Researcher: The target is an mRNA interferase from Bdellovibrionales, and the binder is a nanobody.

Target sequence: MAAILRGQVYFCDLEPTKGREQAGIRPVLIISQEFYNTPSGTVIAMALTSKEPKVSYPLTHEIKSLKLPKRSWVKISQIRILDSQRLSKCLGQLDVAEVNKIVLGLSKLIT

Starting design: DVQLQASGGGSVQAGGSLRLSCVASQNISDFMIMGWYRQVPGSQRERVALIWGGVTDLAGSVEGRFTISRDNAKNSIYLQMNNLKPEDSAVYYCRASDDGIYWGQGTQVTVSS

Computed backbone of the complex, before any changes:
């Protein structure tokens, strides 16, 4: 049951953190592939928020292909490498097309 | 600023039940993830249960024995602990998280064999 897949959303404990880093427990979106996740014991992920952001794509993207308890946005700039032990319950998985749009948003921030 | 007060701890015999309550002193945002952690002396706090809206997440060691619930009208969460075991003895802490982190004071649970 250990496979962590691209597009899955998990509860995650982001502590400890420093300064302006996203802190606390919140959902994260997995953007790294299983072939990296499993052997590394880590994931590359983006934090979610259910607080409606004042900024739009490519900084944030409202999740549409997964029903979560609250409206949620991916904070594309809150990308982190995380130890997979930080993850707990899987909340579901986004459609591939939506994940691709989110990753495109990241590309717009860094290229 | 959210202040959390946990209550309901106590001493019980193995197989017994307890119900913990955590009340916020101020309005709790609907988007907060709330839950319970526990700690024995000399160890880090460990996750026991989380709740977010209607979604719950229980640690494997307590699944099937503990239930977490939330009453938004009372700004409260609850941990129902059934079939308690000596290894459940710990200080239990309520936690709430949004952009910040809020901890309650601990409440002691002691389970004797």
């Amino acid at each position: 049951m250990a496979a962590i897949l691209r597009g899955q959303v998990y509860f995650c404990d982001l502590e400890p953190t420093k300064g302006r880093e996203q802190a606390g427990i919140r959902p994260v979106l997995i953007i790294s592939q299983e072939f990296y996740n499993t052997p590394s014991g880590t994931v590359i992920a983006m934090a979610l928020t259910s607080k409606e952001p004042k900024v739009s794509y490519p900084l944030t993207h409202e999740i549409k292909s997964l029903k979560l308890p609250k409206r949620s946005w991916v904070k594309i700039s809150q990308i982190r490498i995380l130890d997979s032990q930080r993850l707990s319950k899987c909340l579901g998985q986004l459609d591939v097309a939506e994940v691709n749009k989110i990753v495109l948003g990241l590309s717009k921030l860094i290229t | 600023d959210v202040q959390l007060q946990a209550s309901g701890g106590g001493s019980v015999q193995a197989g017994g039940s307890l119900r913990l309550s955590c009340v916020a002193s101020q309005n709790i945002s609907d988007f907060m993830i709330m839950g319970w952690y526990r700690q024995v002396p000399g160890s880090q706090r460990e996750r026991v249960a989380l709740i977010w809206g209607g979604v719950t997440d229980l640690a494997g060691s307590v699944e099937g024995r503990f239930t977490i619930s939330r009453d938004n009208a009372k700004n409260s969460i609850y941990l129902q602990m059934n079939n308690l075991k000596p290894e459940d003895s710990a200080v239990y802490y309520c936690r709430a998280s949004d952009d910040g982190i809020y901890w309650g004071q601990g409440t002691q649970v002691t389970v004797s064999s």

How does this design sit on the target?

Modeller: The structures and binding changes are all computed, not measured, and numbering runs sequentially along each chain. The binder's I33, L50, W52 and V55 gather around target F11, on a largely hydrophobic surface that includes I25, P27, P69 and L91. Binder D57 hydrogen-bonds to target S88 and K89. In CDR3, R95 forms a salt bridge with target D13, while D99 pairs with target R26 and K51.

Researcher: What does T56I do in CDR2?

Modeller: It ranks better than the start and becomes the reference, the design that new mutations are made on and compared with. Both residues hydrogen-bond to target K89 through their backbone, so the contacts don't explain the gain.

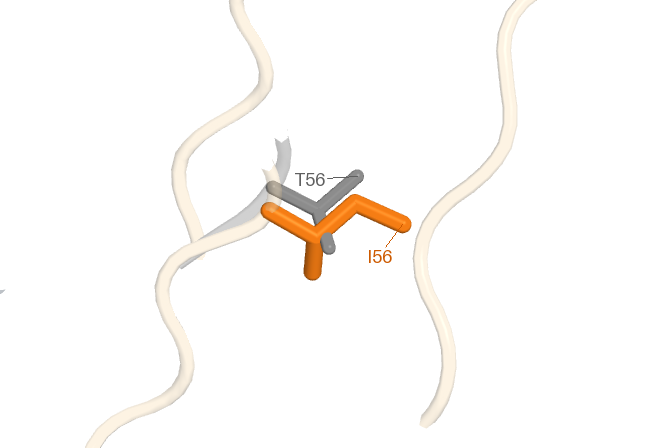
T56I has no target residue near enough to draw; close-ups show old side chains in gray, new ones in orange and any target residues in blue. Here and below, any dashes link polar atoms that lie close in one sampled model; the text follows the consensus of the predictions, so the two can differ.

Researcher: And L50F, also in CDR2?

Modeller: Predicted binding is greatly reduced. L50 rests against target F11 and I25, whereas the mutant cannot be placed reliably on the target. The space there may fit leucine but not a larger, rigid ring.

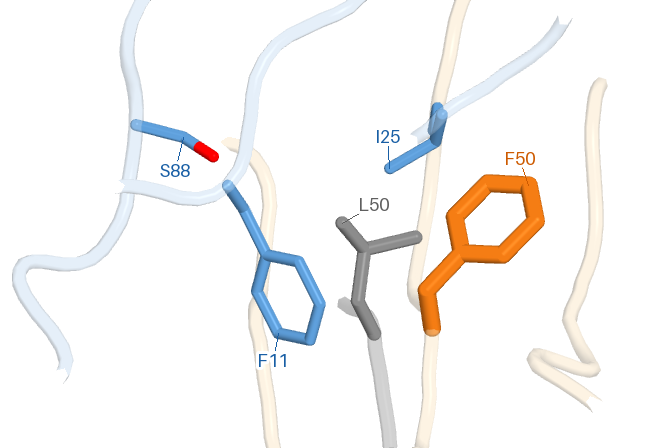
L50F is shown with target F11, I25 and S88.

Researcher: How does D99L in CDR3 fare?

Modeller: It ranks worse. The salt bridges to target R26 and K51 disappear, and leucine finds no lasting partner. Binder I101 also loses touch with target G24. This basic patch probably prefers a carboxylate to a hydrocarbon.

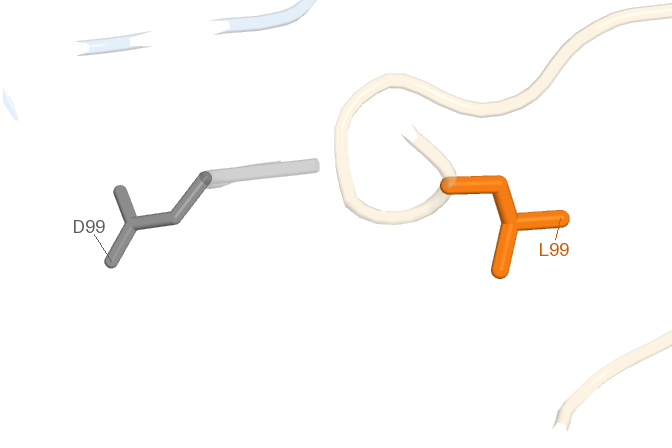
D99L is shown with the old binder laid onto the new pose and no target residue close enough to draw.

Researcher: What about W52Y in CDR2?

Modeller: It is computed to be unfavorable. Tyrosine keeps tryptophan's contacts with target F11, P69 and L91 but loses P27 and L68. CDR1 gains some contacts and loses another, and binder D99 loses its bridge to target K51. A polar hydroxyl may sit poorly in this hydrophobic site.

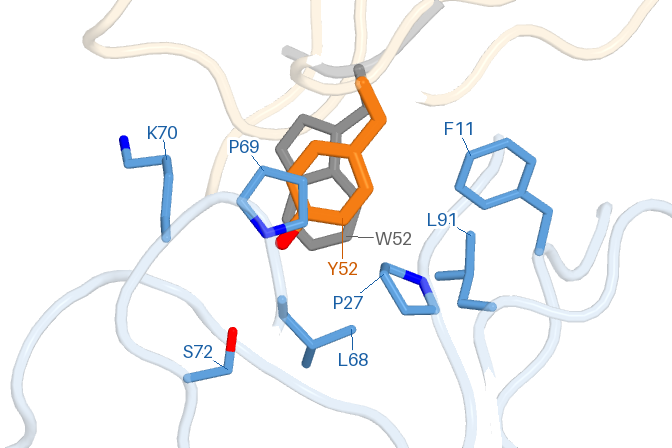
W52Y is shown among target residues including F11, P27, L68, P69 and L91.

Researcher: Suppose L50K is combined with D98E in CDR3.

Modeller: L50K/D98E ranks far worse. In the reference, L50 touches target F11 and I25, and D98's backbone bonds to target R26, but the mutant has no dependable binding mode. Burying lysine's charge is a plausible cause, though the two mutations aren't separated.

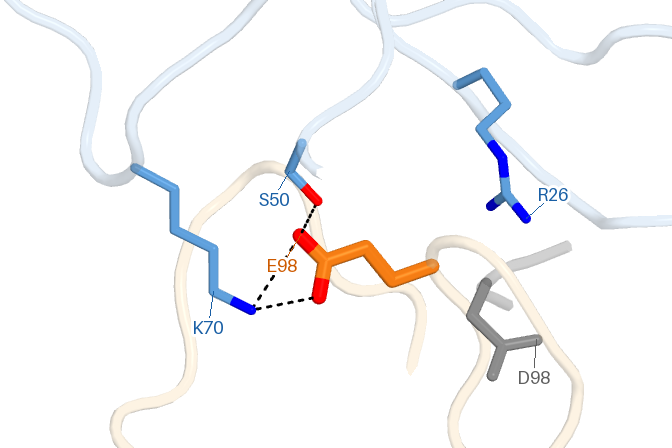
D98E is shown with target R26, S50 and K70.

Researcher: What happens with I33V/V55I, in CDR1 and CDR2?

Modeller: Predicted binding is improved, and both mutations join T56I in the reference. V33 still touches target F11 and I25. I55 retains target F11, P69 and K89 and, with its extra carbon, reaches L91. Elsewhere, binder M32 settles against target P27 and T49, and S29 gains a backbone bond to target K70. Binder F31 loses its packing on that lysine, and D99 its bridge to target R26. Fuller hydrophobic packing may explain the gain, but neither mutation can be credited alone.

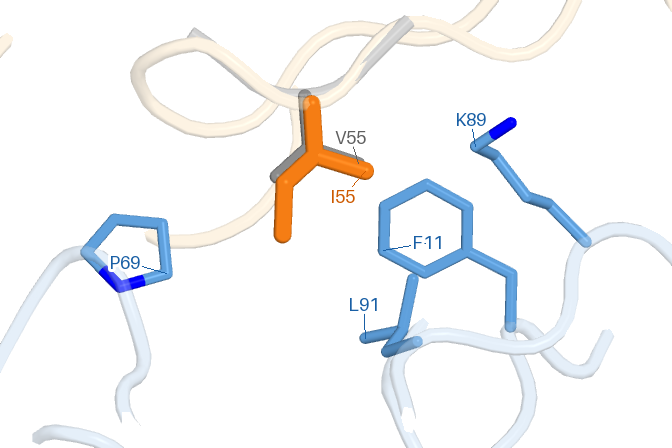
V55I is shown with target F11, P69, K89 and L91.

Researcher: What does S29G do in CDR1?

Modeller: It ranks far worse. The backbone hydrogen bond to target K70 survives, so the contacts offer no explanation. Glycine's flexibility might make the loop harder to hold in shape.

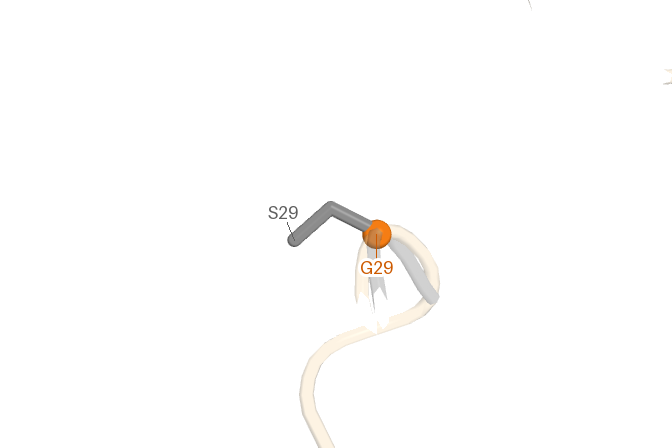
S29G is shown with no target residue in drawing range.

Researcher: And L50F/I55V?

Modeller: That pair is computed to be strongly unfavorable. V55 keeps the same partners as I55, but F50 loses target F11 and touches only I25. Binder M32 also comes away from target P27, T49 and S50. Given how L50F fared alone, the ring is the likelier cause.

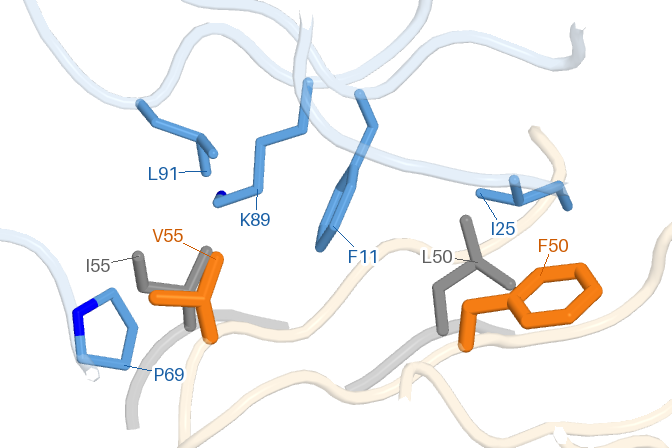
L50F/I55V is shown with target F11, I25, P69, K89 and L91.

Researcher: How about F31K/W52F, across CDR1 and CDR2?

Modeller: Predicted binding is sharply reduced. In the reference, F31 only grazes target K70, while W52 spans target F11, P27, L68, P69 and L91. The mutant's placement is too uncertain to read contacts from, and this result alone can't apportion the loss.

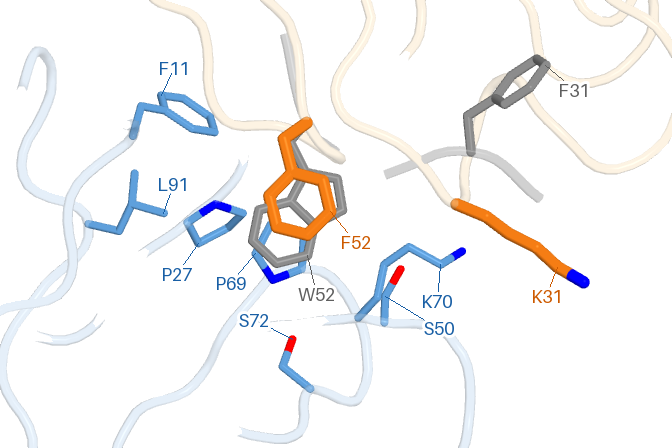
F31K/W52F is shown with target residues including F11, P27, P69 and K70.

Researcher: And W52F paired with I101D in CDR3?

Modeller: W52F/I101D ranks far better and becomes the reference. F52 keeps all of tryptophan's partners and adds target K70. D101 stays against target A23 and G24, but trades packing on E15 for a nearby like charge, normally a cost. New backbone hydrogen bonds link binder F31 to target K70 and binder D99 to target Q22, so the loops may be better seated. Neither mutation is isolated, although the result casts suspicion on F31K in the previous mutant.

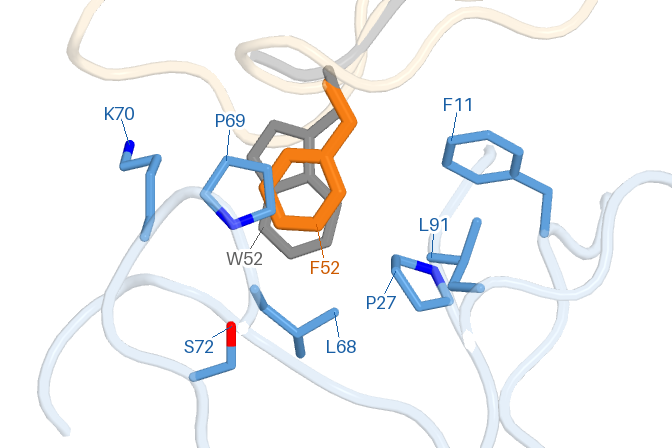
W52F is shown with target residues including F11, P27, L68, P69, K70 and L91.

Researcher: What do two tryptophans in CDR3 do, as in S97W/D98W?

Modeller: The mutant ranks far worse. S97's hydrogen bond to the backbone of target I25 gives way to one with A23, and the new ring spreads over target G24, I25, R26 and T49. W98 leans on target K51 but loses the backbone bond to R26. Binder D99 gains a bridge to target K51 while losing its bonds to Q22 and T49. The added bulk seems to displace hydrogen bonds worth more than the new contacts.

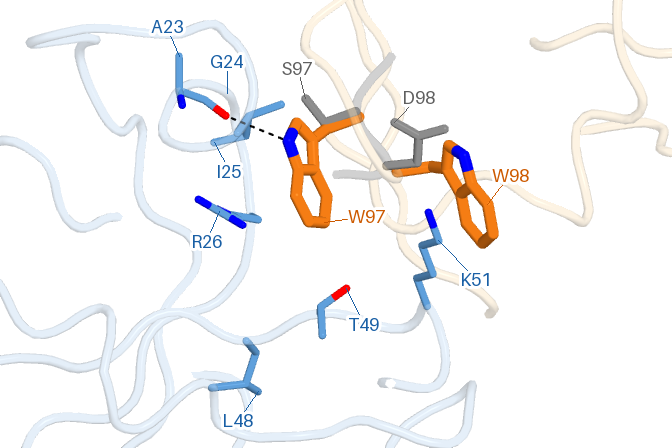
S97W/D98W is shown with target residues including A23, I25, R26, T49 and K51.

Researcher: What about F31D on its own?

Modeller: It is computed to be highly unfavorable. Residue 31 switches its backbone bond from target K70 to R26 and lies against target S50 and K70. Binder S29 loses its own bond to K70, and M32 leaves target P27 and L48. Phenylalanine may help organize CDR1 despite making little side-chain contact with the target.

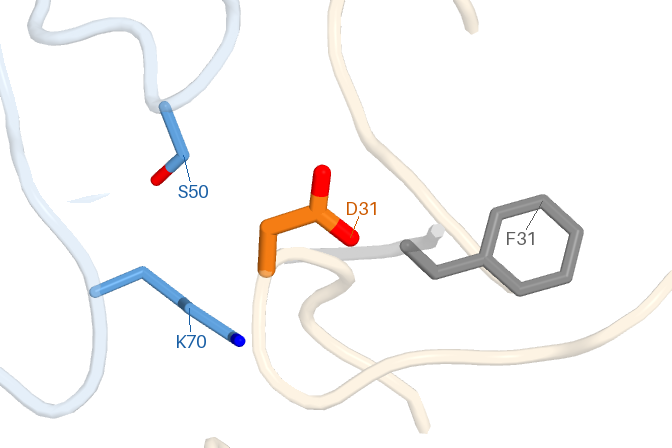
F31D is shown with target S50 and K70, the old binder laid onto the new pose.

Researcher: How does V33W/D99I compare?

Modeller: Predicted binding is greatly reduced, and no convincing complex emerges. V33 had rested on target F11 and I25, where tryptophan may be too large. D99 had bonded to target Q22 and T49 and touched K51, and isoleucine's side chain cannot hydrogen-bond. Either mutation could be responsible.

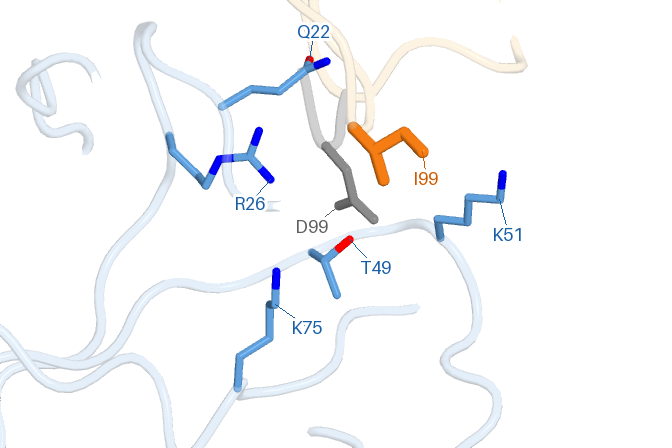
D99I is shown with target Q22, R26, T49, K51 and K75.

Researcher: Back in CDR1, what does S29A do?

Modeller: Predicted binding is essentially unchanged, so the reference keeps serine. Alanine makes the same backbone bond to target K70. The hydroxyl appears dispensable, which fits the idea that glycine's problem is flexibility.

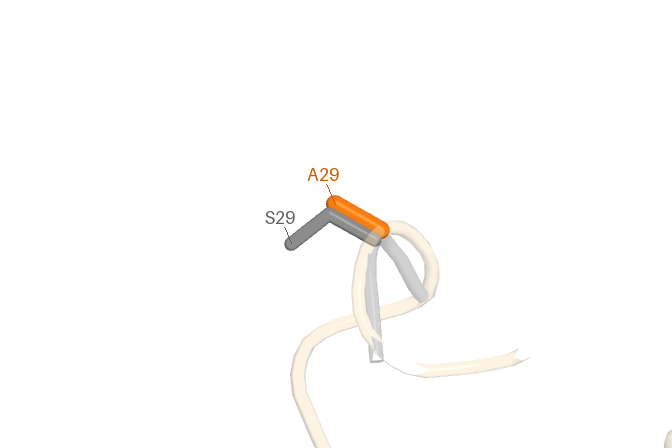
S29A is shown with no target residue near enough to include.

Researcher: And D99E?

Modeller: It ranks about the same, and D99 stays. Glutamate preserves the bonds to target Q22 and T49 and the contact with K51, and adds a salt bridge to target K75. The cost of ordering and desolvating the longer side chain may offset that bridge.

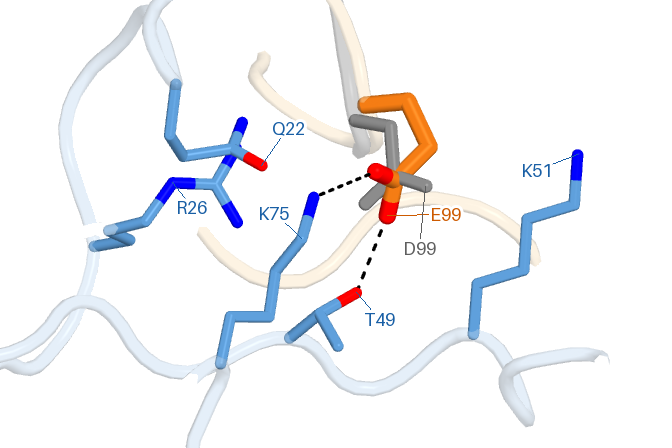
D99E is shown with target Q22, R26, T49, K51 and K75.

Researcher: What happens with F31Q/D99Y?

Modeller: That mutant ranks far worse. Q31 loses the backbone bond to target K70 and merely brushes it. Y99 still touches target K51 but gives up the bonds to Q22 and T49. Both loops lose anchoring, so both mutations may contribute.

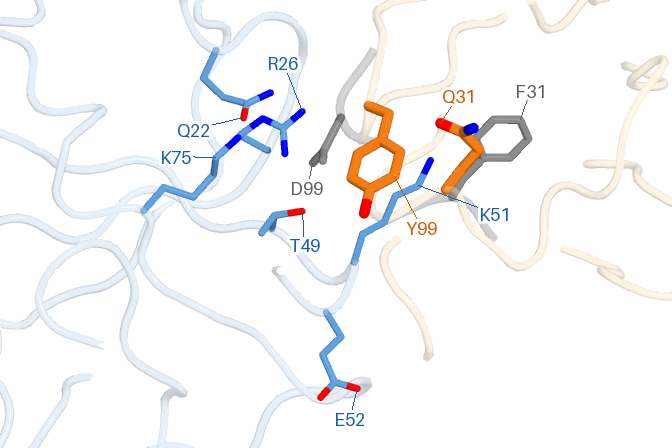
F31Q/D99Y is shown with target residues including Q22, R26, T49 and K51.

Researcher: What does G54S do in CDR2?

Modeller: It is computed to be roughly neutral and isn't carried forward. Glycine and serine both just skim target P69, so this position probably contributes little directly.

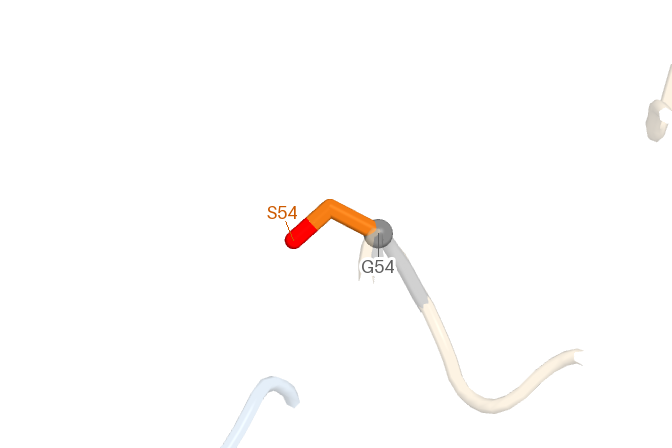
G54S is shown with no target residue close enough to appear.

Researcher: And F52V/D101R?

Modeller: Predicted binding is greatly reduced, with no trustworthy placement of the binder. Valine is probably too small to cover F52's site around target F11, P27 and P69. Arginine would remove D101's like-charge pairing with target E15, but might crowd A23 and G24. Their effects can't be separated.

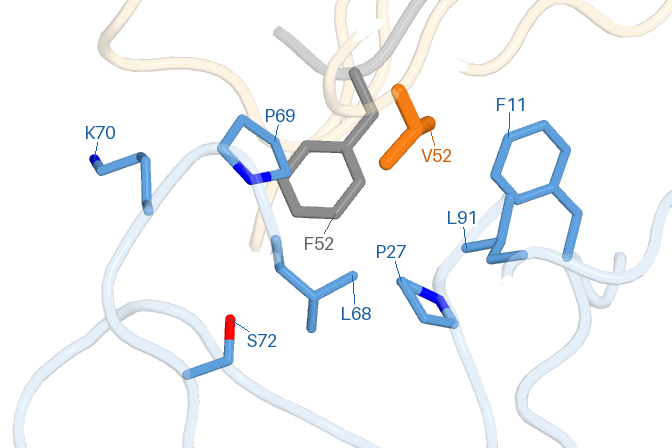
F52V is shown with target residues including F11, P27, L68, P69 and L91.

Researcher: Which design is best overall?

Modeller: The one carrying I33V/W52F/V55I/T56I/I101D. It ranks far better than the start, and its interface is predicted with confidence.

Final design: DVQLQASGGGSVQAGGSLRLSCVASQNISDFMVMGWYRQVPGSQRERVALIFGGIIDLAGSVEGRFTISRDNAKNSIYLQMNNLKPEDSAVYYCRASDDGDYWGQGTQVTVSS

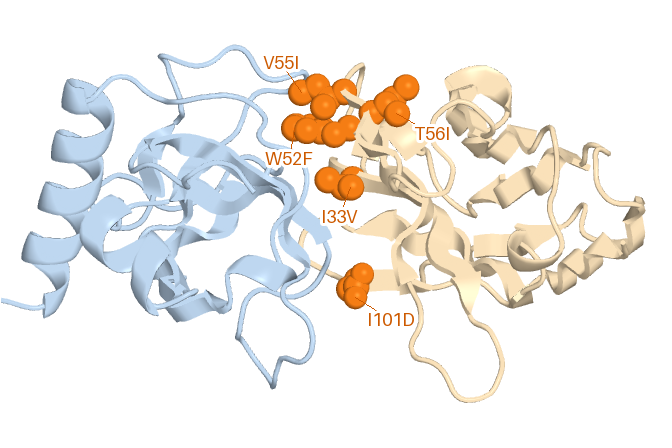
The whole final complex is shown with the target in pale blue, the binder in pale orange and side chains that differ from the start as orange spheres.

Researcher: So what does this target want from a binder?

Modeller: The predictions favor a closely fitted hydrophobic cluster around target F11. On the binder, that means leucine at 50, a compact aliphatic residue at 33, isoleucine at 55, and an aromatic ring at 52 that reaches target P27 and L68. The best design uses phenylalanine there, but F52 and D101 improved the ranking only as a pair, as did V33 and I55. Isoleucine is also favored over threonine at 56, for no evident reason.

Around that cluster, the favored design holds a polar rim. Binder D57 bonds to target S88 and K89, R95 pairs with target D13, and S97 and D98 bond to target I25 and R26. Binder position 99 suits an acidic residue of either length. In CDR1, the predictions favor serine or alanine at 29 and phenylalanine at 31, with both backbones bonding to target K70 and M32 lying against target P27.

They disfavor phenylalanine at 50, tyrosine at 52, glycine at 29, aspartate at 31 and leucine at 99. Paired mutations also warn, less specifically, against lysine at 50, valine at 52, and tryptophan at 33, 97 or 98. Preserving the fit of the cluster and the loops' hydrogen bonds appears to matter more than adding bulk or another salt bridge.